The target is the CinA C-terminal domain-containing protein from Candidatus Lokiarchaeota.

Target sequence: MLIYSMEDITDELIELARTVISELTSKHITLAVAESATGGYLSHILTSVDGSSKVFVGGVVAYSAYVKNTIFNVDFDIINDYGAISAETTEALLNGLKKKISTDLRIAITGVAGSYSMDGKPRGLMYLGIGTPSCNKIEEIQFYGTRLEIKQQSVKRTLEFLLEESETF

Starting minibinder: RVLEIAIPIPDELRARIVVARIIMRSDGRQDHIFDLPDGSRVVVRARPDADGRIRATIYRDGEEIAERTEDELEEALRALR

Predicted structure:
Amino acid sequence: MLIYSMEDITDELIELARTVISELTSKHITLAVAESATGGYLSHILTSVDGSSKVFVGGVVAYSAYVKNTIFNVDFDIINDYGAISAETTEALLNGLKKKISTDLRIAITGVAGSYSMDGKPRGLMYLGIGTPSCNKIEEIQFYGTRLEIKQQSVKRTLEFLLEESETF
Amino acid sequence: RVLEIAIPIPDELRARIVVARIIMRSDGRQDHIFDLPDGSRVVVRARPDADGRIRATIYRDGEEIAERTEDELEEALRALR
Repeated sequence: MLIYSMEDITDELIELARTVISELTSKHITLAVAESATGGYLSHILTSVDGSSKVFVGGVVAYSAYVKNTIFNVDFDIINDYGAISAETTEALLNGLKKKISTDLRIAITGVAGSYSMDGKPRGLMYLGIGTPSCNKIEEIQFYGTRLEIKQQSVKRTLEFLLEESETF
Repeated sequence: RVLEIAIPIPDELRARIVVARIIMRSDGRQDHIFDLPDGSRVVVRARPDADGRIRATIYRDGEEIAERTEDELEEALRALR
């Protein structure tokens, strides 16, 4: 039996983000993000933490293929060949983000949070990318639930991914 | 550049998987992570070798239990308890 509310989930995410911000601050690690399906929710959660400006440089909601190409120079051939929701496009976002906003860590997120599949991808399929100085890592994972629940799970997993990477930085 | 490596997951293991995740690295390595109903976690860490064949290390709950070549991997996964 689980009892929860929007406030409980939000508090859980903010507390996880507080841990991430604290860890990154202690190691002098900076962070920038490019969000698609999460619509700015990761950035909102991160900036809800006092002192987040020591770590979080900024973010862009690269929602459309046009913005992915125009802001981050994601090649349309990548989007055409693999789709806007793919490991390949997520990595291209990380690379474009690195060139545009130079930080120690980078996050890029693509996926399907809406009611129907996109690019032949099922609803809830998410690509969570993290760029480190040495490599890019893209996690493919299938979530279930409402649009909001998929976004919440994606943000939670991304924060966990960041924490894992900070531990070996 | 990330590349997805397909690993041969036997039907017996596939039927037991609660959550499957793939972490694809730009250096060519990737982890296939399987959470099982008993709470244990299997990780198949795969990479291509110099001639493009798959070499993988299998972990159970963080402990290395096997290293296998492409031809050996499916049977090793079938034998997992």

Every structure and outcome here is a computer prediction, with nothing measured in a lab.

Problem: Binder loop residue R1 only grazes the target's I78, Y82 and E91. Would R1H be a step backward?

Solution: No, predicted binding stands still. H1 brushes only target E91, so this position probably contributes little. The starting design remains the incumbent, the best so far.

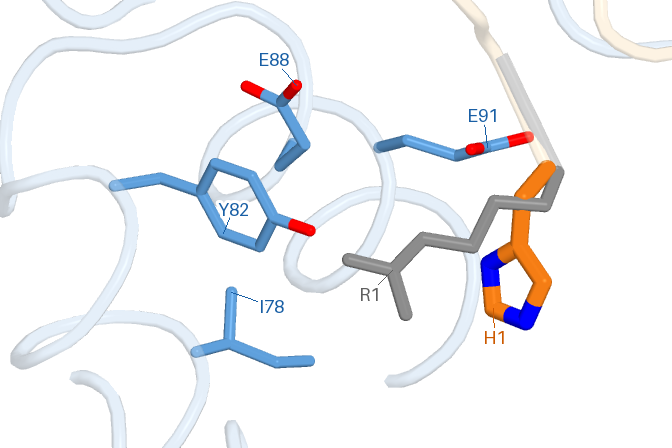
R1H near target I78, Y82, E88 and E91, with the old side chain gray, the new one orange and target residues blue. Only one of the repeated predictions is pictured each time, with dashes for its possible hydrogen bonds; the text goes by what most predictions agree on, which may be fewer bonds.

Problem: R25, on the binder's first strand, rests against the target's similarly charged K137. What does R25S do to affinity?

Solution: It raises predicted affinity, and this mutant becomes the incumbent. S25 lightly touches target C135, N136 and K137, while binder I23 gains contact with target F161. Removing a long, positive side chain likely relieves repulsion and crowding.

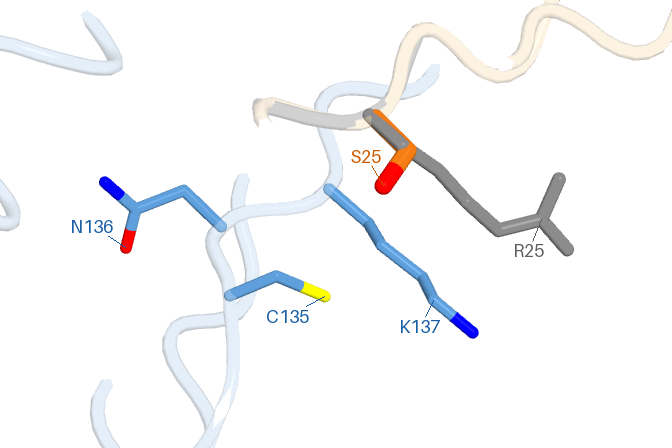
R25S beside target C135, N136 and K137.

Problem: Binder loop residue V2 lies against target A87, E91 and I138, with a backbone hydrogen bond to E91. First-strand A20 skims target I141. Would swapping in V2I+A20L be an upgrade?

Solution: No, the prediction is a wash, and the incumbent stays. I2 keeps the E91 and I138 contacts but loses A87, and L20 hardly reaches target E140 and I141. The extra bulk seems to buy nothing.

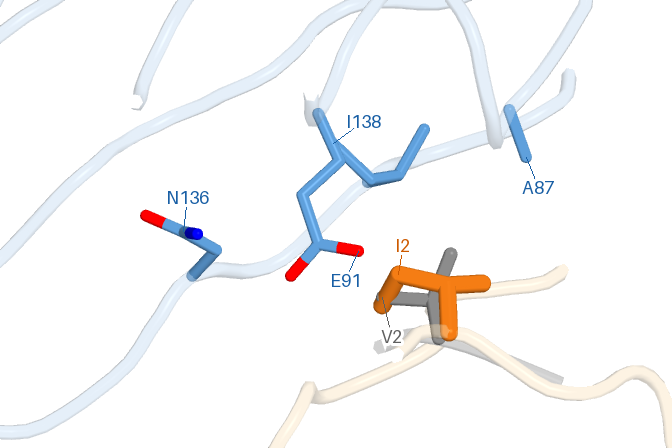
V2I with target A87, E91, N136 and I138.

Problem: The binder's first-strand R21 forms a salt bridge with target E139 and leans on I141, near the positive R157. Binder loop residue S26 hydrogen-bonds to target N136's backbone. What's the verdict on R21T+S26I?

Solution: Unfavourable, with far weaker predicted binding, so the incumbent stays. The mutant has no reliable placement on the target. Threonine cannot form the salt bridge and isoleucine lacks serine's hydroxyl, so either loss could be responsible.

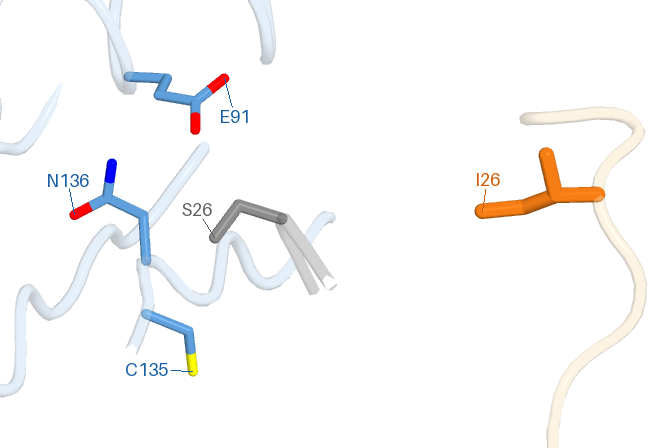
S26I near target E91, C135 and N136, with the mutant laid onto the earlier design's pose.

Problem: Binder I23, in the first strand, nestles against target K137, E139 and F161, while S26 holds target N136. How does I23Y+S26H change binding?

Solution: It erodes predicted binding, and neither substitution is kept. The binder docks differently: Y23 meets target A87 and I138 and hydrogen-bonds to E91, while H26 bonds to E140. The larger rings may not fit the original strand pairing.

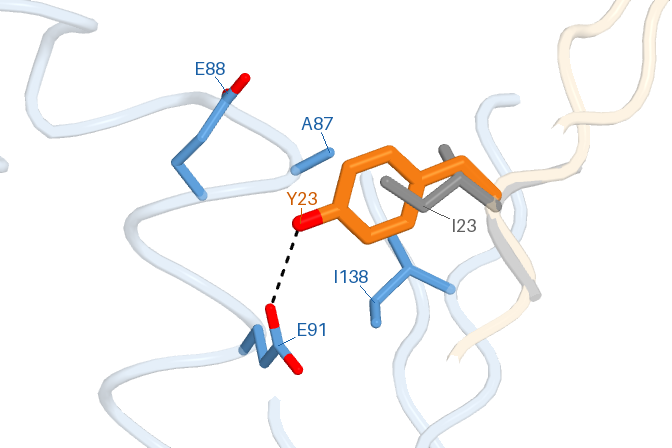
I23Y with target A87, E88, E91 and I138, the old binder laid onto the new pose.

Problem: Binder V19, in the first strand, makes no lasting target contact. Does V19L sacrifice binding strength?

Solution: No, predicted strength is preserved. The longer leucine reaches target I141, but this peripheral hydrophobic contact apparently adds little. The incumbent stays.

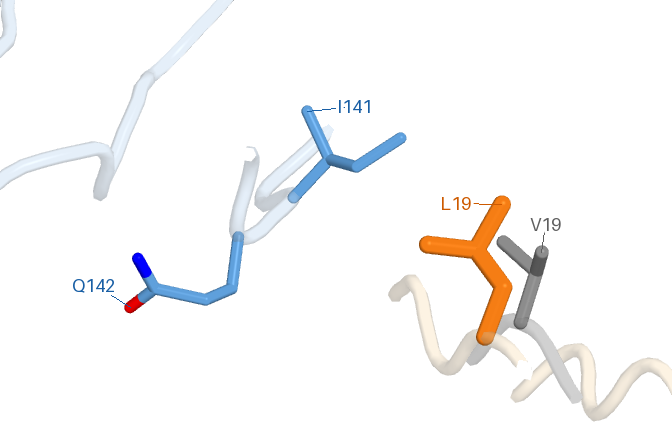
V19L near target I141 and Q142.

Problem: Binder loop residue E4 sits near the target's equally negative E140. First-strand M24 lies against target A87 and I138, pairing backbones with I138. Would E4R+M24R be a step backward?

Solution: No, it is a predicted step forward and the new incumbent. R4 forms a salt bridge with target E88, and R24 forms one with E140 while keeping the backbone pairing. Matching this acidic patch probably outweighs the lost hydrophobic contacts, including binder V2's with I138, though neither substitution is tested alone.

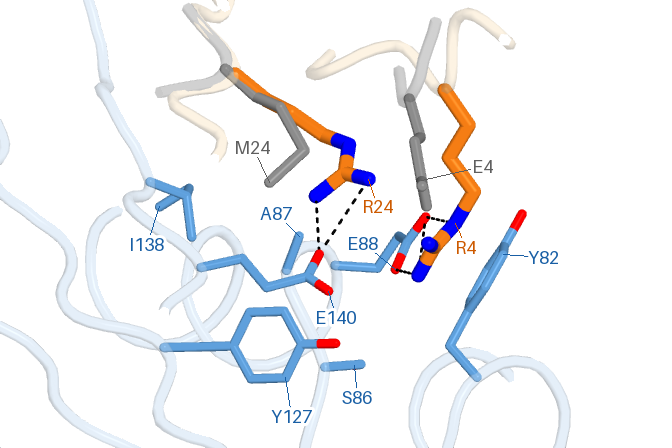
E4R+M24R among target A87, E88, Y127, I138 and E140.

Problem: Binder A20 only skims target E140 and I141. What does A20L alone do to affinity?

Solution: It leaves predicted affinity about unchanged, and the incumbent stays. Leucine makes the same faint contacts, suggesting that this side chain has little access to the target.

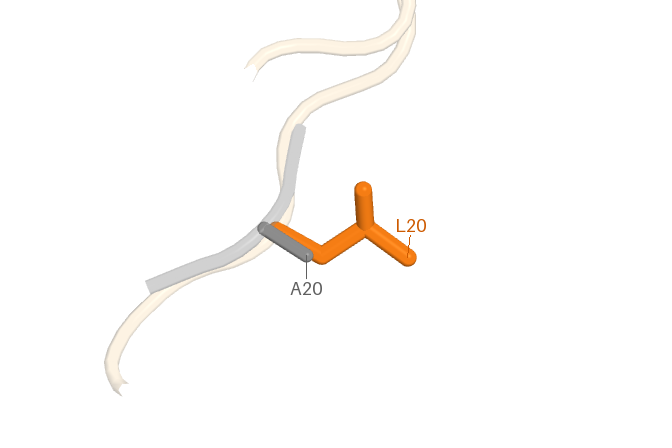
A20L, with no target residue close enough to draw.

Problem: Binder R4 and R21 form salt bridges with target E88 and E139, respectively. Would swapping in R4K+R21H be an upgrade?

Solution: No, it is a steep predicted downgrade and is dropped. K4 preserves its bridge. H21 still touches target E139 and I141 but offers a hydrogen bond in place of the bridge. That makes the shorter, mostly neutral histidine the likelier cause.

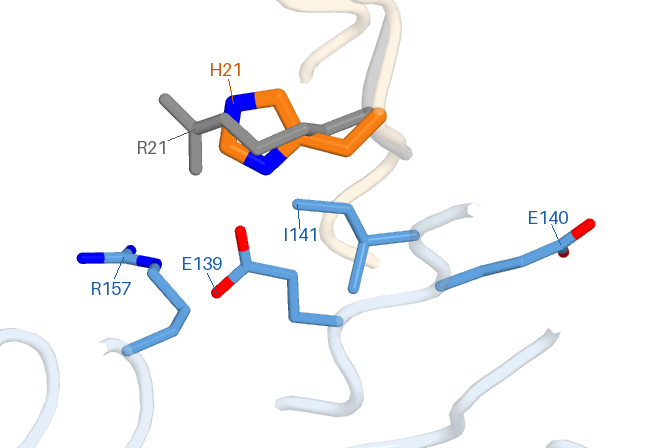
R21H with target E139, E140, I141 and R157.

Problem: Binder V2 now contacts target A87 and E91, while binder loop residue P37 has no consistent target contact. What's the verdict on V2I+P37D?

Solution: Favourable: predicted binding improves, making this the incumbent. I2 settles against target A87 and E88, giving up E91, and D37 stays out of contact. Isoleucine may fit this helix better now, but V2I was earlier part of a neutral pair, and the contacts don't establish which substitution helps.

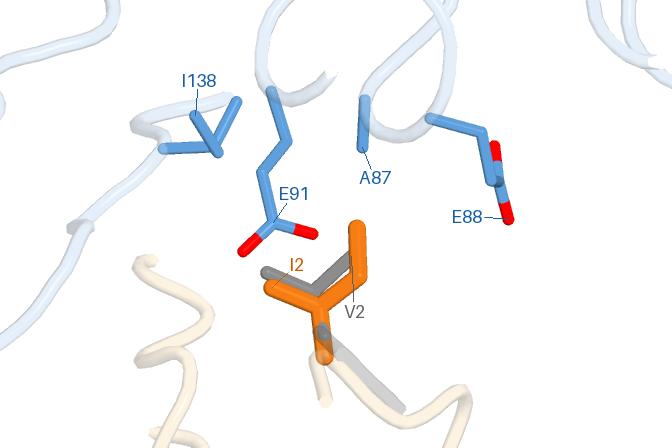
V2I with target A87, E88, E91 and I138.

Problem: Binder R21 bridges to target E139, and its strand neighbour I22 rests on target E140 and pairs with its backbone. How does R21N+I22V change binding?

Solution: It severely erodes predicted binding, so the incumbent stays. N21 hydrogen-bonds to E139 without a charge, and V22 keeps the backbone bond but loses the packing. Binder I2 also leaves target A87 and E88. The missing salt bridge and the smaller valine may both contribute.

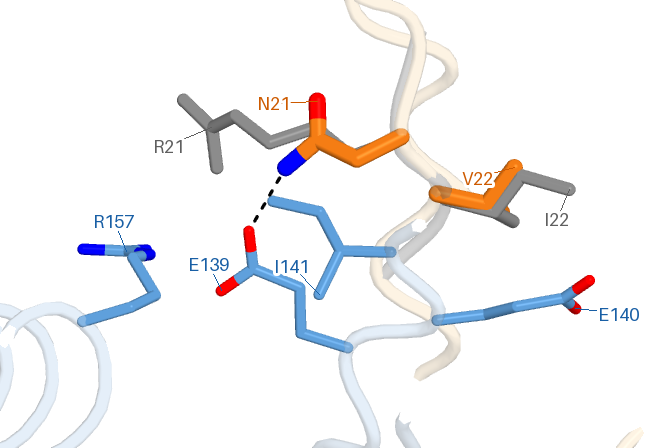
R21N+I22V beside target E139, E140, I141 and R157.

Problem: Binder H32 and Y59, on the second and fourth strands, have no stable target contacts. Does H32N+Y59F sacrifice binding strength?

Solution: No, predicted strength holds, probably because neither replacement engages the target either. The incumbent stays.

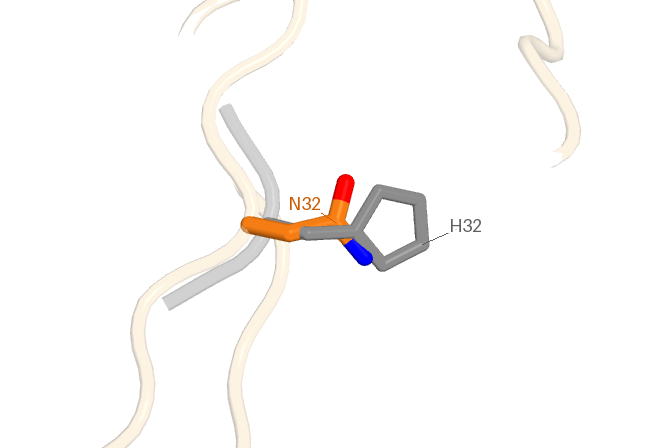
H32N, with no target residue close enough to draw.

Problem: Binder R21 engages target E139 and I141, while S25 just brushes target N136 and K137. Would R21W+S25T be a step backward?

Solution: Yes, predicted binding worsens sharply, and the pair is dropped. W21 lies against E139 and I141 and hydrogen-bonds to E139, while T25 presses on K137. Aromatic packing seems a poor replacement for the salt bridge, though threonine may share the blame.

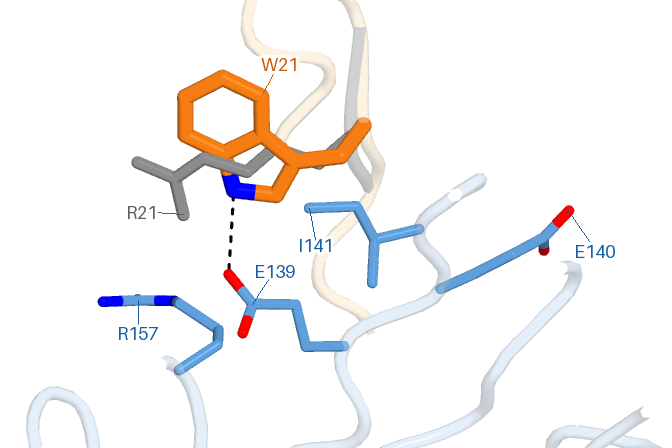
R21W with target E139, E140, I141 and R157.

Problem: Binder S25 makes only light contact with target N136 and K137. What does S25W alone do to affinity?

Solution: It lowers predicted affinity, and the incumbent stays. W25 leans on K137, as the original arginine did. Binding is modelled as weaker even though binder R29 no longer sits near that like-charged lysine, which suggests that bulk itself is unwelcome at position 25.

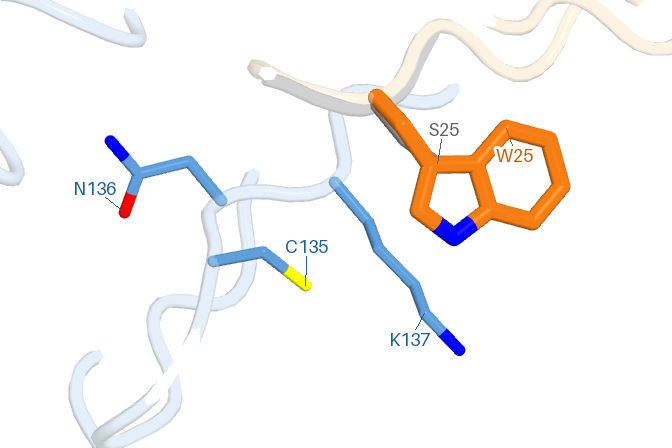
S25W beside target C135, N136 and K137.

Problem: Binder E64, on the fifth strand, makes no lasting target contact. Would swapping in E64K be an upgrade?

Solution: No, it is predicted to be a wash. K64 also stays clear of the target, so the reversed charge presumably finds no partner there. The incumbent stays.

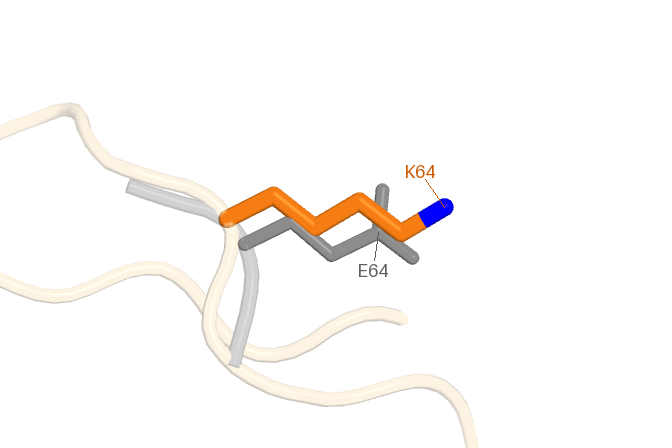
E64K, with no target residue close enough to draw.

Problem: Binder R21 and R24 form salt bridges with target E139 and E140, respectively. What's the verdict on R21E+R24Q?

Solution: Unfavourable, with far weaker predicted binding and no dependable docked arrangement. Both positive charges disappear, and E21 would likely repel E139. The incumbent stays.

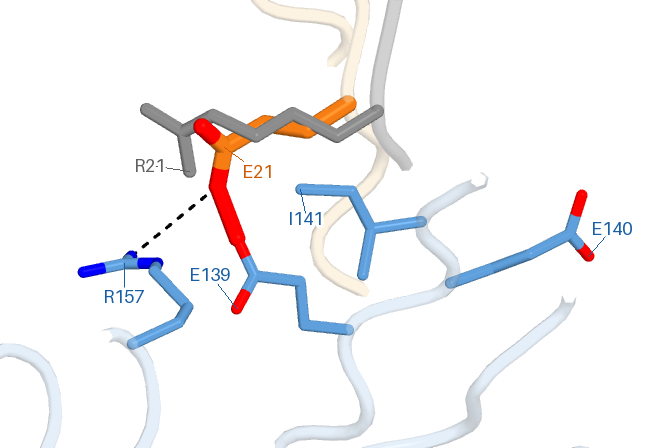
R21E with target E139, E140, I141 and R157.

The best design carries V2I+E4R+M24R+R25S+P37D. It has a confidently modelled interface and is predicted to bind far better than the starting design.

Final sequence: RILRIAIPIPDELRARIVVARIIRSSDGRQDHIFDLDDGSRVVVRARPDADGRIRATIYRDGEEIAERTEDELEEALRALR

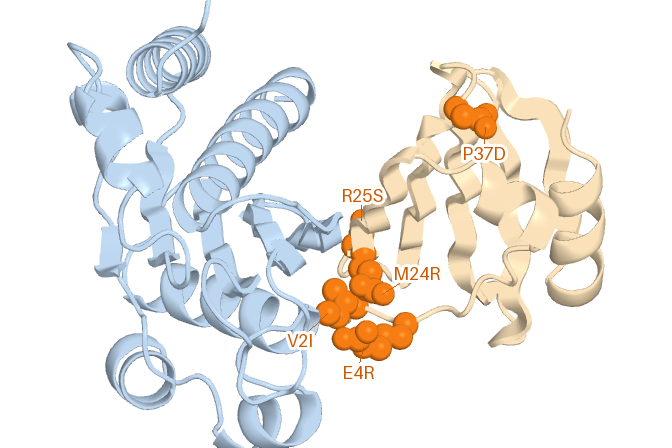
The whole final complex, with the target pale blue, the binder pale orange and side chains that differ from the start as orange spheres.

The predictions favour a binder that pairs backbones with the target's strand, using binder I22, R24 and S26 against target E140, I138 and N136. They also favour positive side chains facing the target's glutamates: R21 to E139, R24 to E140 and R4 to E88. R21 looks especially important despite the nearby target R157. Every mutant replacing it fares far worse, although each also carries a second substitution.

Around those salt bridges, the favoured design packs isoleucines at binder positions 2, 22 and 23, against target A87 and E88, E140, and E139, respectively. Small serines occupy positions 25 and 26. The predictions argue against bulk or positive charge at 25 beside target K137, against enlarging 23 and 26 together, and against trading the salt bridge at 21 for hydrogen bonds or packing.